Side-chain recognition between a minibinder and an SMI1/KNR4 family protein

The target was an SMI1/KNR4 family protein from Bacteroidota, possibly a single domain of it. Its binding site consisted mostly of loops, which mixed acidic side chains with aromatic and small polar ones.

Target sequence: MLSEKIVNYLKDEPQLLAENKEIYRSALKKNGFDEKSEFVEFATTYGTEFNGSEGFMFNVVRDLLDDSSTGVNYNMHNKQNVPLNLISLLDDTTYAFLLYNKEDGSVILVEDGNVEKVIKGNYDKKWNSFNEFLEEFFEIA

The binder had 69 residues and met this site with two helices and the loop between them.

Starting binder: SEREREIAFLKSLIKELQKILFLARRQAIKDHGYLEDQNPDQDPDVRAVRDEAVPIIYASRARIFALNA

Structure prediction before any mutation:
Amino acid sequence: MLSEKIVNYLKDEPQLLAENKEIYRSALKKNGFDEKSEFVEFATTYGTEFNGSEGFMFNVVRDLLDDSSTGVNYNMHNKQNVPLNLISLLDDTTYAFLLYNKEDGSVILVEDGNVEKVIKGNYDKKWNSFNEFLEEFFEIA
Amino acid sequence: SEREREIAFLKSLIKELQKILFLARRQAIKDHGYLEDQNPDQDPDVRAVRDEAVPIIYASRARIFALNA
């Protein structure tokens, strides 16, 4: 459940139309996300792109729906051999990895874009939950 | 070092171009209501910004990777 700080910070953001919310929820369920996770609540409620402390967080669900060689997550998993549980929060214009772990809800940062660090489970920074990540990303006190 | 300074410059350039592209996408969403069933990158104004910014971003990324090799 998203924290009250995050919900209040986003109170003026447009929300997904009901039709798109269901499309997104179905796509996330198909991709093995926990339907009750903070990430699914966020992605199906606000469902768009945001600027914050780690740069630019793109529309993850739209990327997952692009299940082809033009998809960021498709290429990360199929060409770079990054584990399937790690989901990119950044588009193809960045050199860093900012990865959501759908198995435990954590987020990791690998600043130098070193895929071997990712494969070995190493990182420069870790947030233990998506709420914790969002509070820092949006710079909420 | 000169190498470290070039890398820092290229990272800053990428961030500025990503910000410009992000702002263009947000403006398109506000102007036309592009939601998640429509990709804002299809907006002509967003595409114009993307066409200028993305090649520079990719070249800068490639240069950073070459400098770190």

All structures and outcomes described here were computed, and none was checked by experiment. Each variant was made from the best design so far and compared with it.

1. R25W + R61M was predicted to be neutral and was not kept. In the binder's first helix, Trp25 lay against target Glu49, giving up arginine's salt bridges to Glu49 and Asp91. In the second, Met61 rested on target Thr93 and Thr94 but lacked arginine's backbone hydrogen bonds. New contacts, including a bond from binder Lys15 to the target's Ser53 backbone, may have compensated.

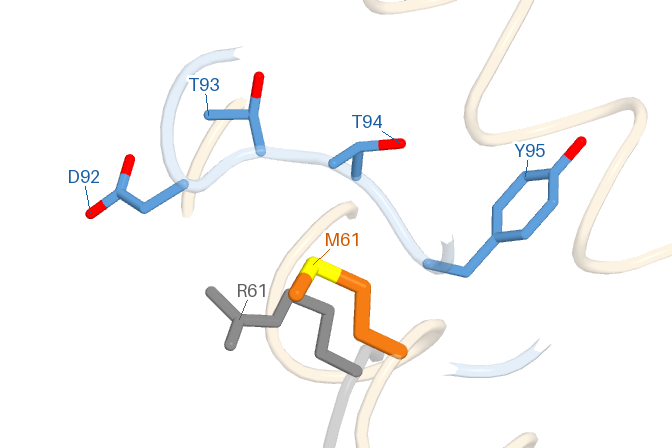
R61M beside target Asp92, Thr93, Thr94 and Tyr95, with the old side chain gray, the new one orange and target residues blue. Only one of the repeated predictions is pictured each time, with dashes for its possible hydrogen bonds; the text follows the consensus of the predictions, so the two can differ.

2. With R26D + Y58K, predicted affinity fell. The variant could not be placed reliably on the target. Binder Arg26 had formed a salt bridge with target Glu13, which aspartate would probably repel, and binder Tyr58 had hydrogen-bonded to target Asp92. Either loss could have mattered.

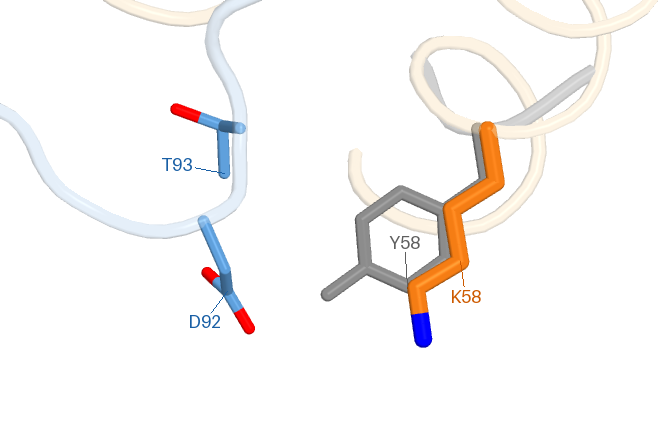
Y58K near target Asp92 and Thr93, with the variant laid onto the earlier design's pose.

3. K11Q + R26M was predicted to be deleterious. Again no trustworthy binding arrangement emerged. Both swaps took a positive charge from the first helix, at positions that had met target Tyr95 and Glu13, respectively. An acidic site may favor those charges, although neither swap was isolated.

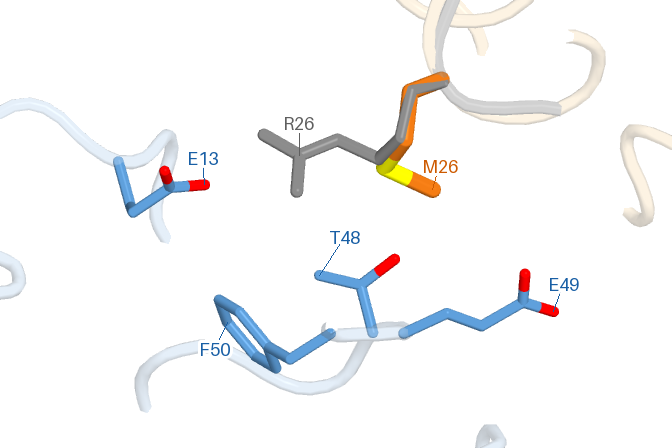
R26M near target Glu13, Thr48, Glu49 and Phe50, with the variant overlaid on the earlier pose.

4. E36A + R61K was predicted to be beneficial and became the best design so far. In the binder's loop, Glu36 had lain against target Leu16, Tyr24 and Gly47, whereas alanine only skimmed that area. Binder Lys61 preserved the hydrogen bonds to the target backbone at Asp92 and Thr94. Shedding an acid near an acidic surface may have helped, but the two swaps could not be separated.

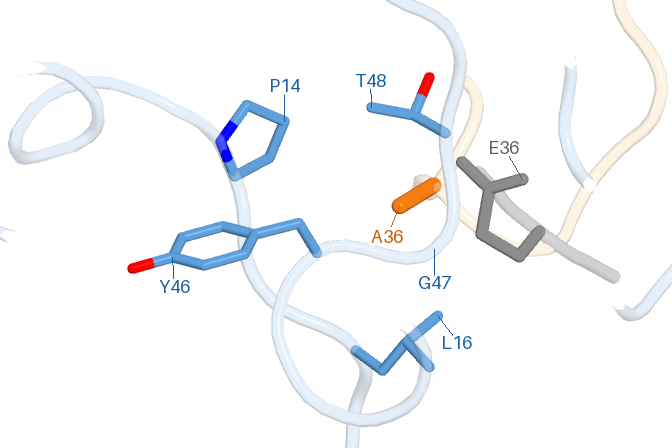
E36A among target Pro14, Leu16, Tyr46, Gly47 and Thr48, with the old binder laid onto the new pose.

5. K11R + I57L lowered predicted affinity. Binder Arg11 only grazed target Tyr95, on which lysine had rested, while Leu57 in the second helix met target Thr93 as isoleucine had. Binder Gln18 also lost its hydrogen bond to the Thr93 backbone.

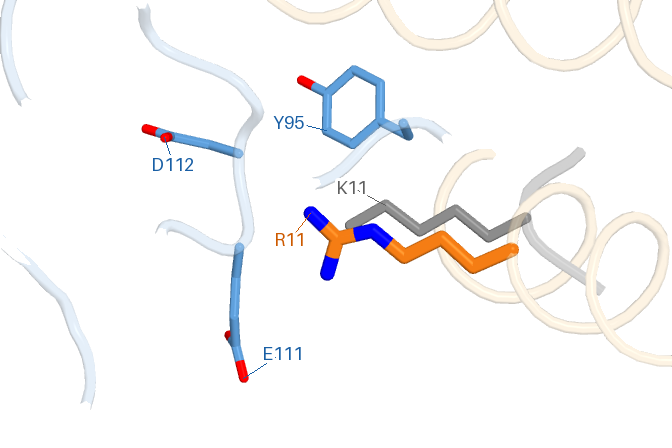
K11R beside target Tyr95, Glu111 and Asp112.

6. I14L was predicted to be damaging. Isoleucine in the first helix had sat against target Tyr95, but leucine hardly reached it, and binder Gln18 lost a hydrogen bond to target Thr93. Despite gains elsewhere, branching close to the backbone seemed to suit the aromatic ring better.

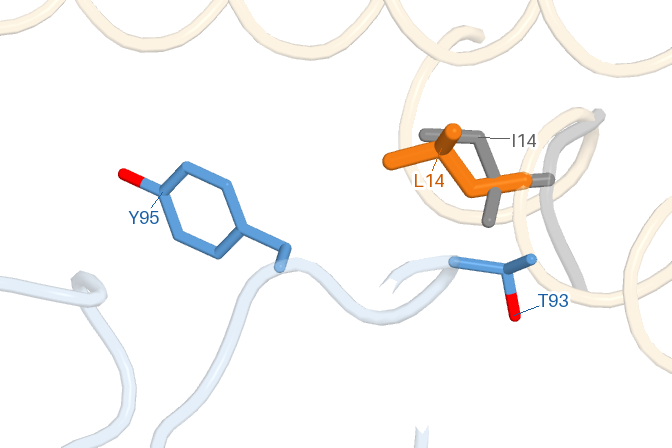
I14L beside target Thr93 and Tyr95.

7. For K11R alone, predicted affinity fell sharply. Binder Lys11 had leaned on target Tyr95, and with arginine the complex could not be modelled dependably. Conserving the charge was not enough in this background, for reasons the contacts did not reveal.

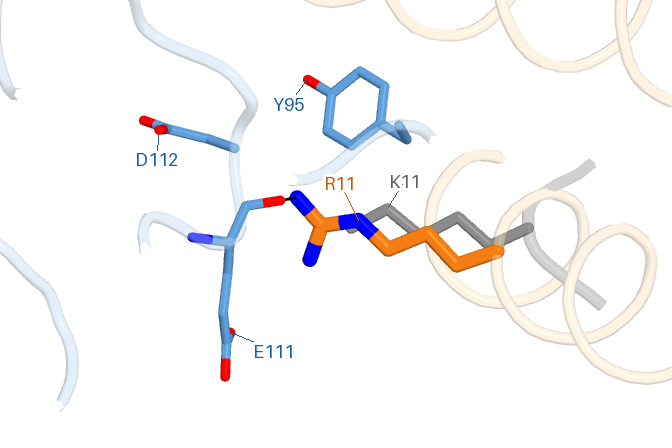
K11R with target Tyr95, Glu111 and Asp112.

8. I29H was predicted to be deleterious. Both side chains, in the first helix, merely brushed target Thr48, and binder Ala36 gained a contact with target Gln15. The contacts did not explain the decline.

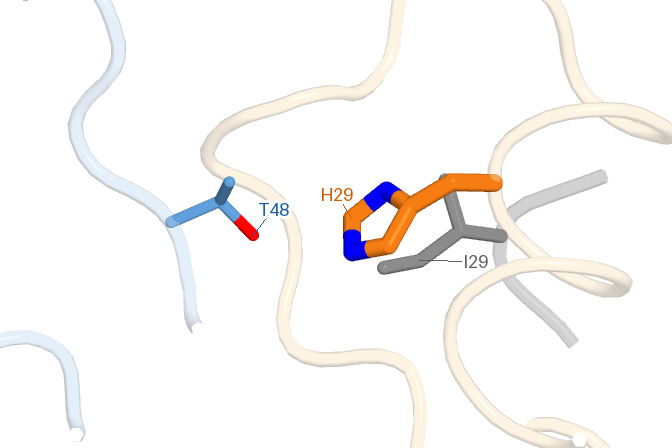
I29H next to target Thr48.

9. R25Q raised predicted affinity and was carried forward. Arginine's salt bridge to target Glu49 became a hydrogen bond, and the shorter glutamine also settled against target Phe56. Binder Lys11 gained a salt bridge to target Glu111, and binder Lys15 bonded to the target's Ser53 backbone. Pairing a polar tip with an aromatic contact plausibly improved the fit.

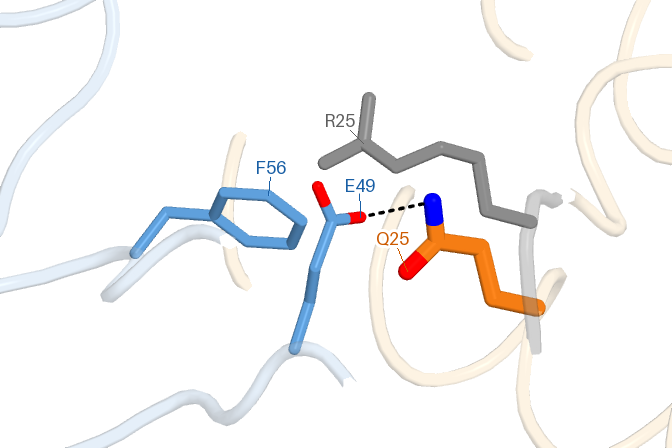
R25Q with target Glu49 and Phe56.

10. I57L, now on its own, was predicted to be advantageous and was retained. Either isomer lay against target Thr93. Binder Leu35 gained a contact with target Leu17, while binder Gln18 lost its bond to the Thr93 backbone. These shifts did not clearly explain the gain, but the result suggested that leucine had not been the liability in variant 5.

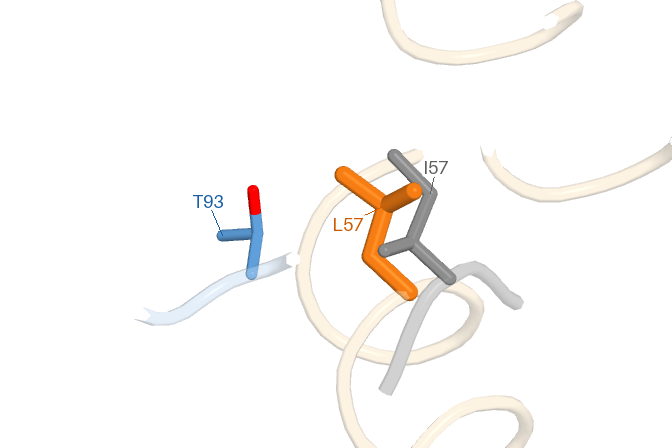
I57L against target Thr93.

11. Under Q18R + N39Y, predicted affinity fell. Binder Arg18 stayed on target Phe56 and traded a hydrogen bond with Thr93 for a salt bridge with Asp91. In the loop, Tyr39 largely lost asparagine's contact with target Arg62. Binder Lys11 and Gln25 also lost their polar links, and the new ion pair apparently could not repay these losses.

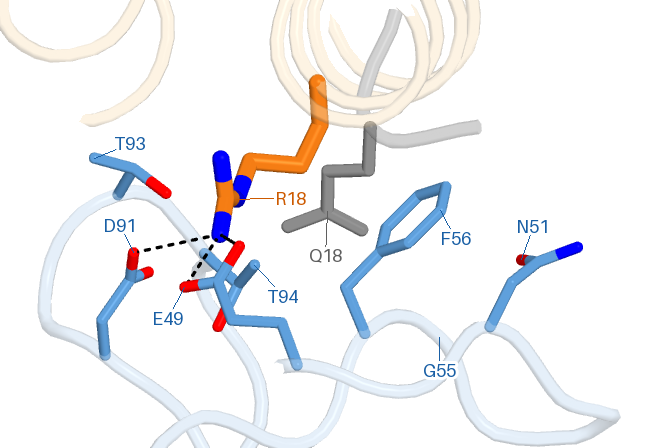
Q18R among target Glu49, Asn51, Phe56, Asp91 and Thr93.

12. Y58Q was predicted to be severely damaging. Tyrosine in the second helix had hydrogen-bonded to target Asp92 while covering both Asp92 and Thr93. Glutamine offered only a bond to the Asp92 backbone, suggesting that the ring's broad surface mattered.

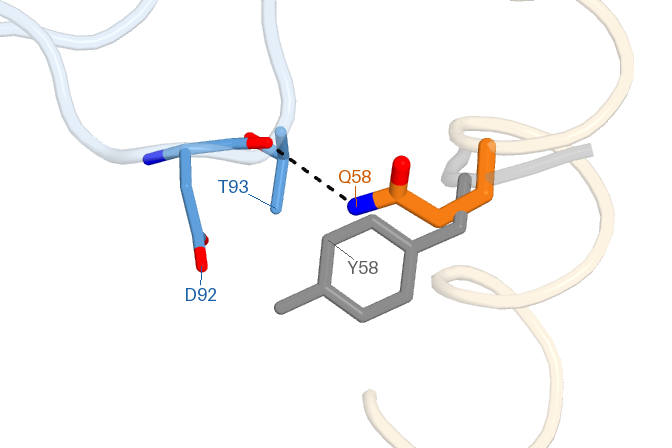
Y58Q beside target Asp92 and Thr93.

13. K11R + Q25K + P40T was predicted to be beneficial, and all three swaps were kept. Binder Arg11 now hydrogen-bonded to target Tyr95 and lay against Glu111, though without lysine's salt bridge. Binder Lys25 restored a salt bridge to target Glu49 while staying on Phe56. Loop position 40 had no lasting target contact before or after, but the nearby binder backbone gained bonds to target Thr48 and Arg62, and binder Asp41 no longer crowded Glu49. No single swap could be credited, and arginine's effect at position 11 appeared to depend on its surroundings.

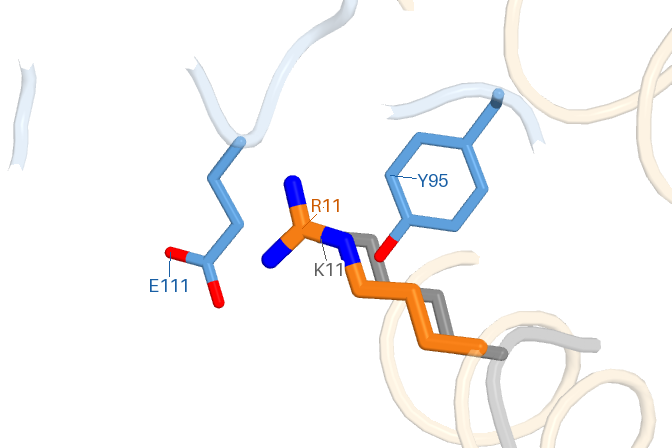
K11R with target Tyr95 and Glu111.

14. R11V + F22Q + K25W brought a steep fall in predicted affinity. No credible docking was found. The swaps removed the binder's hydrogen bond to target Tyr95, its salt bridge to Glu49, and the Phe22 ring that had spanned target Glu49, Phe50, Asn51 and Phe56. Any of these could have contributed, although Trp25 had been tolerated in variant 1.

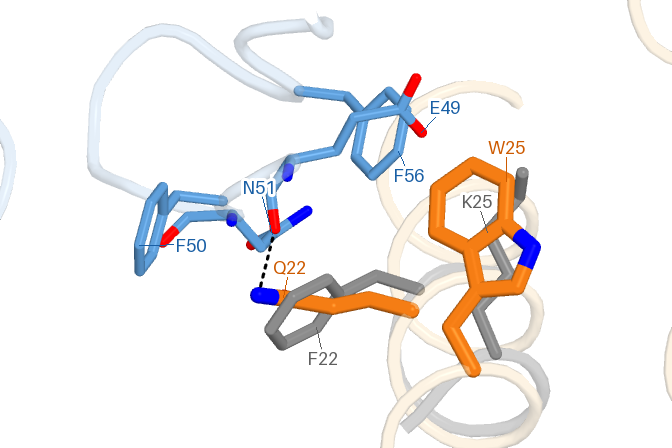
F22Q and K25W near target Glu49, Phe50, Asn51 and Phe56.

15. A36Y was predicted to be deleterious. The tyrosine kept alanine's contact with target Pro14 and its backbone bond to Thr48, adding a hydrogen bond to Glu13 and contact with Tyr46. These extra contacts did not explain the result, although the binder's loop may simply have preferred a small residue here.

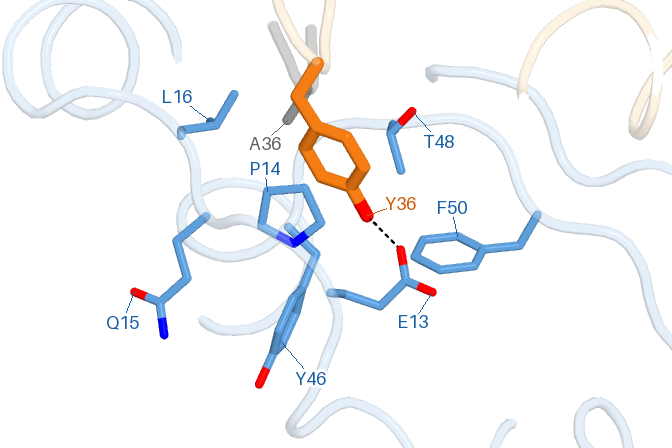
A36Y among target Glu13, Pro14, Tyr46 and Thr48.

16. With Q38E + K61R, predicted affinity rose, and the pair was adopted. Binder residue 38 kept its backbone bond to target Arg62, whose charge may have favored glutamate. The restored binder Arg61 bonded to the target backbone at Asp92 and Thr94, as lysine had, and lay against Thr93 in place of Tyr95. Which swap helped was unresolved.

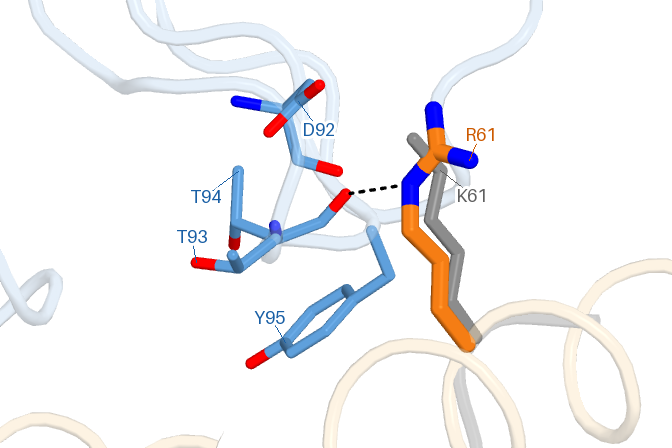
K61R beside target Asp92, Thr93, Thr94 and Tyr95.

17. D37A was predicted to be strongly deleterious. Binder Asp37 had nestled against target Leu16, Asn20 and Tyr24, hydrogen-bonding to Asn20 and, through its backbone, to Arg62. Alanine met only target Thr48, and both neighboring binder residues lost their backbone bonds to the target. The aspartate had probably held the loop in position.

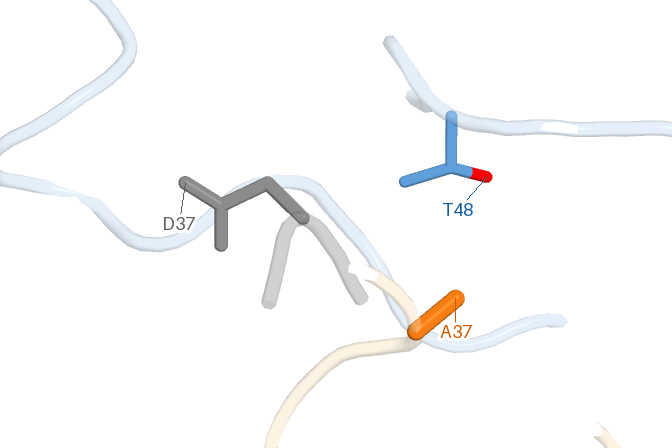
D37A near target Thr48, with the old binder laid onto the new pose.

Variant 16 was the best design overall, with a confidently modelled interface and a predicted affinity far above that of the start. Its net swaps were K11R + R25K + E36A + Q38E + P40T + I57L.

Final binder: SEREREIAFLRSLIKELQKILFLAKRQAIKDHGYLADENTDQDPDVRAVRDEAVPILYASRARIFALNA

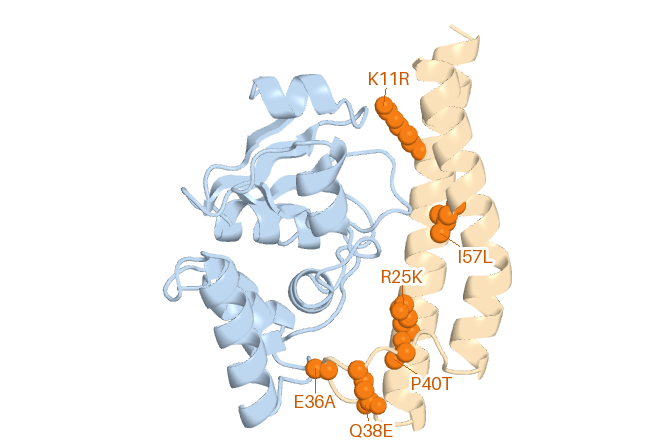
The final complex, with the target pale blue, the binder pale orange and side chains that differ from the start as orange spheres.

The predictions favored a binder that engaged the target with both helices and the loop. In the first helix, they favored Ile14 against target Tyr95 and a medium-length polar or basic residue at position 25, reaching both Glu49 and Phe56. Binder Gln18 near Thr93, Phe22 across the Phe50 and Phe56 patch, and Arg26 opposite Glu13 also appeared worth keeping, though each was changed only in combination. Position 11 suited a long basic side chain, with arginine acceptable only in some settings.

In the second helix, the models favored Leu57 and aromatic Tyr58 on the target's Asp92 and Thr93, with arginine or lysine at position 61 bonding to the nearby backbone. In the loop, they favored a small residue at 36 and aspartate at 37, facing target Asn20. They argued against trimming Tyr58 or Asp37, placing leucine at 14 or histidine at 29, adding bulk at 36, and stripping positive charge from the first helix at several positions at once.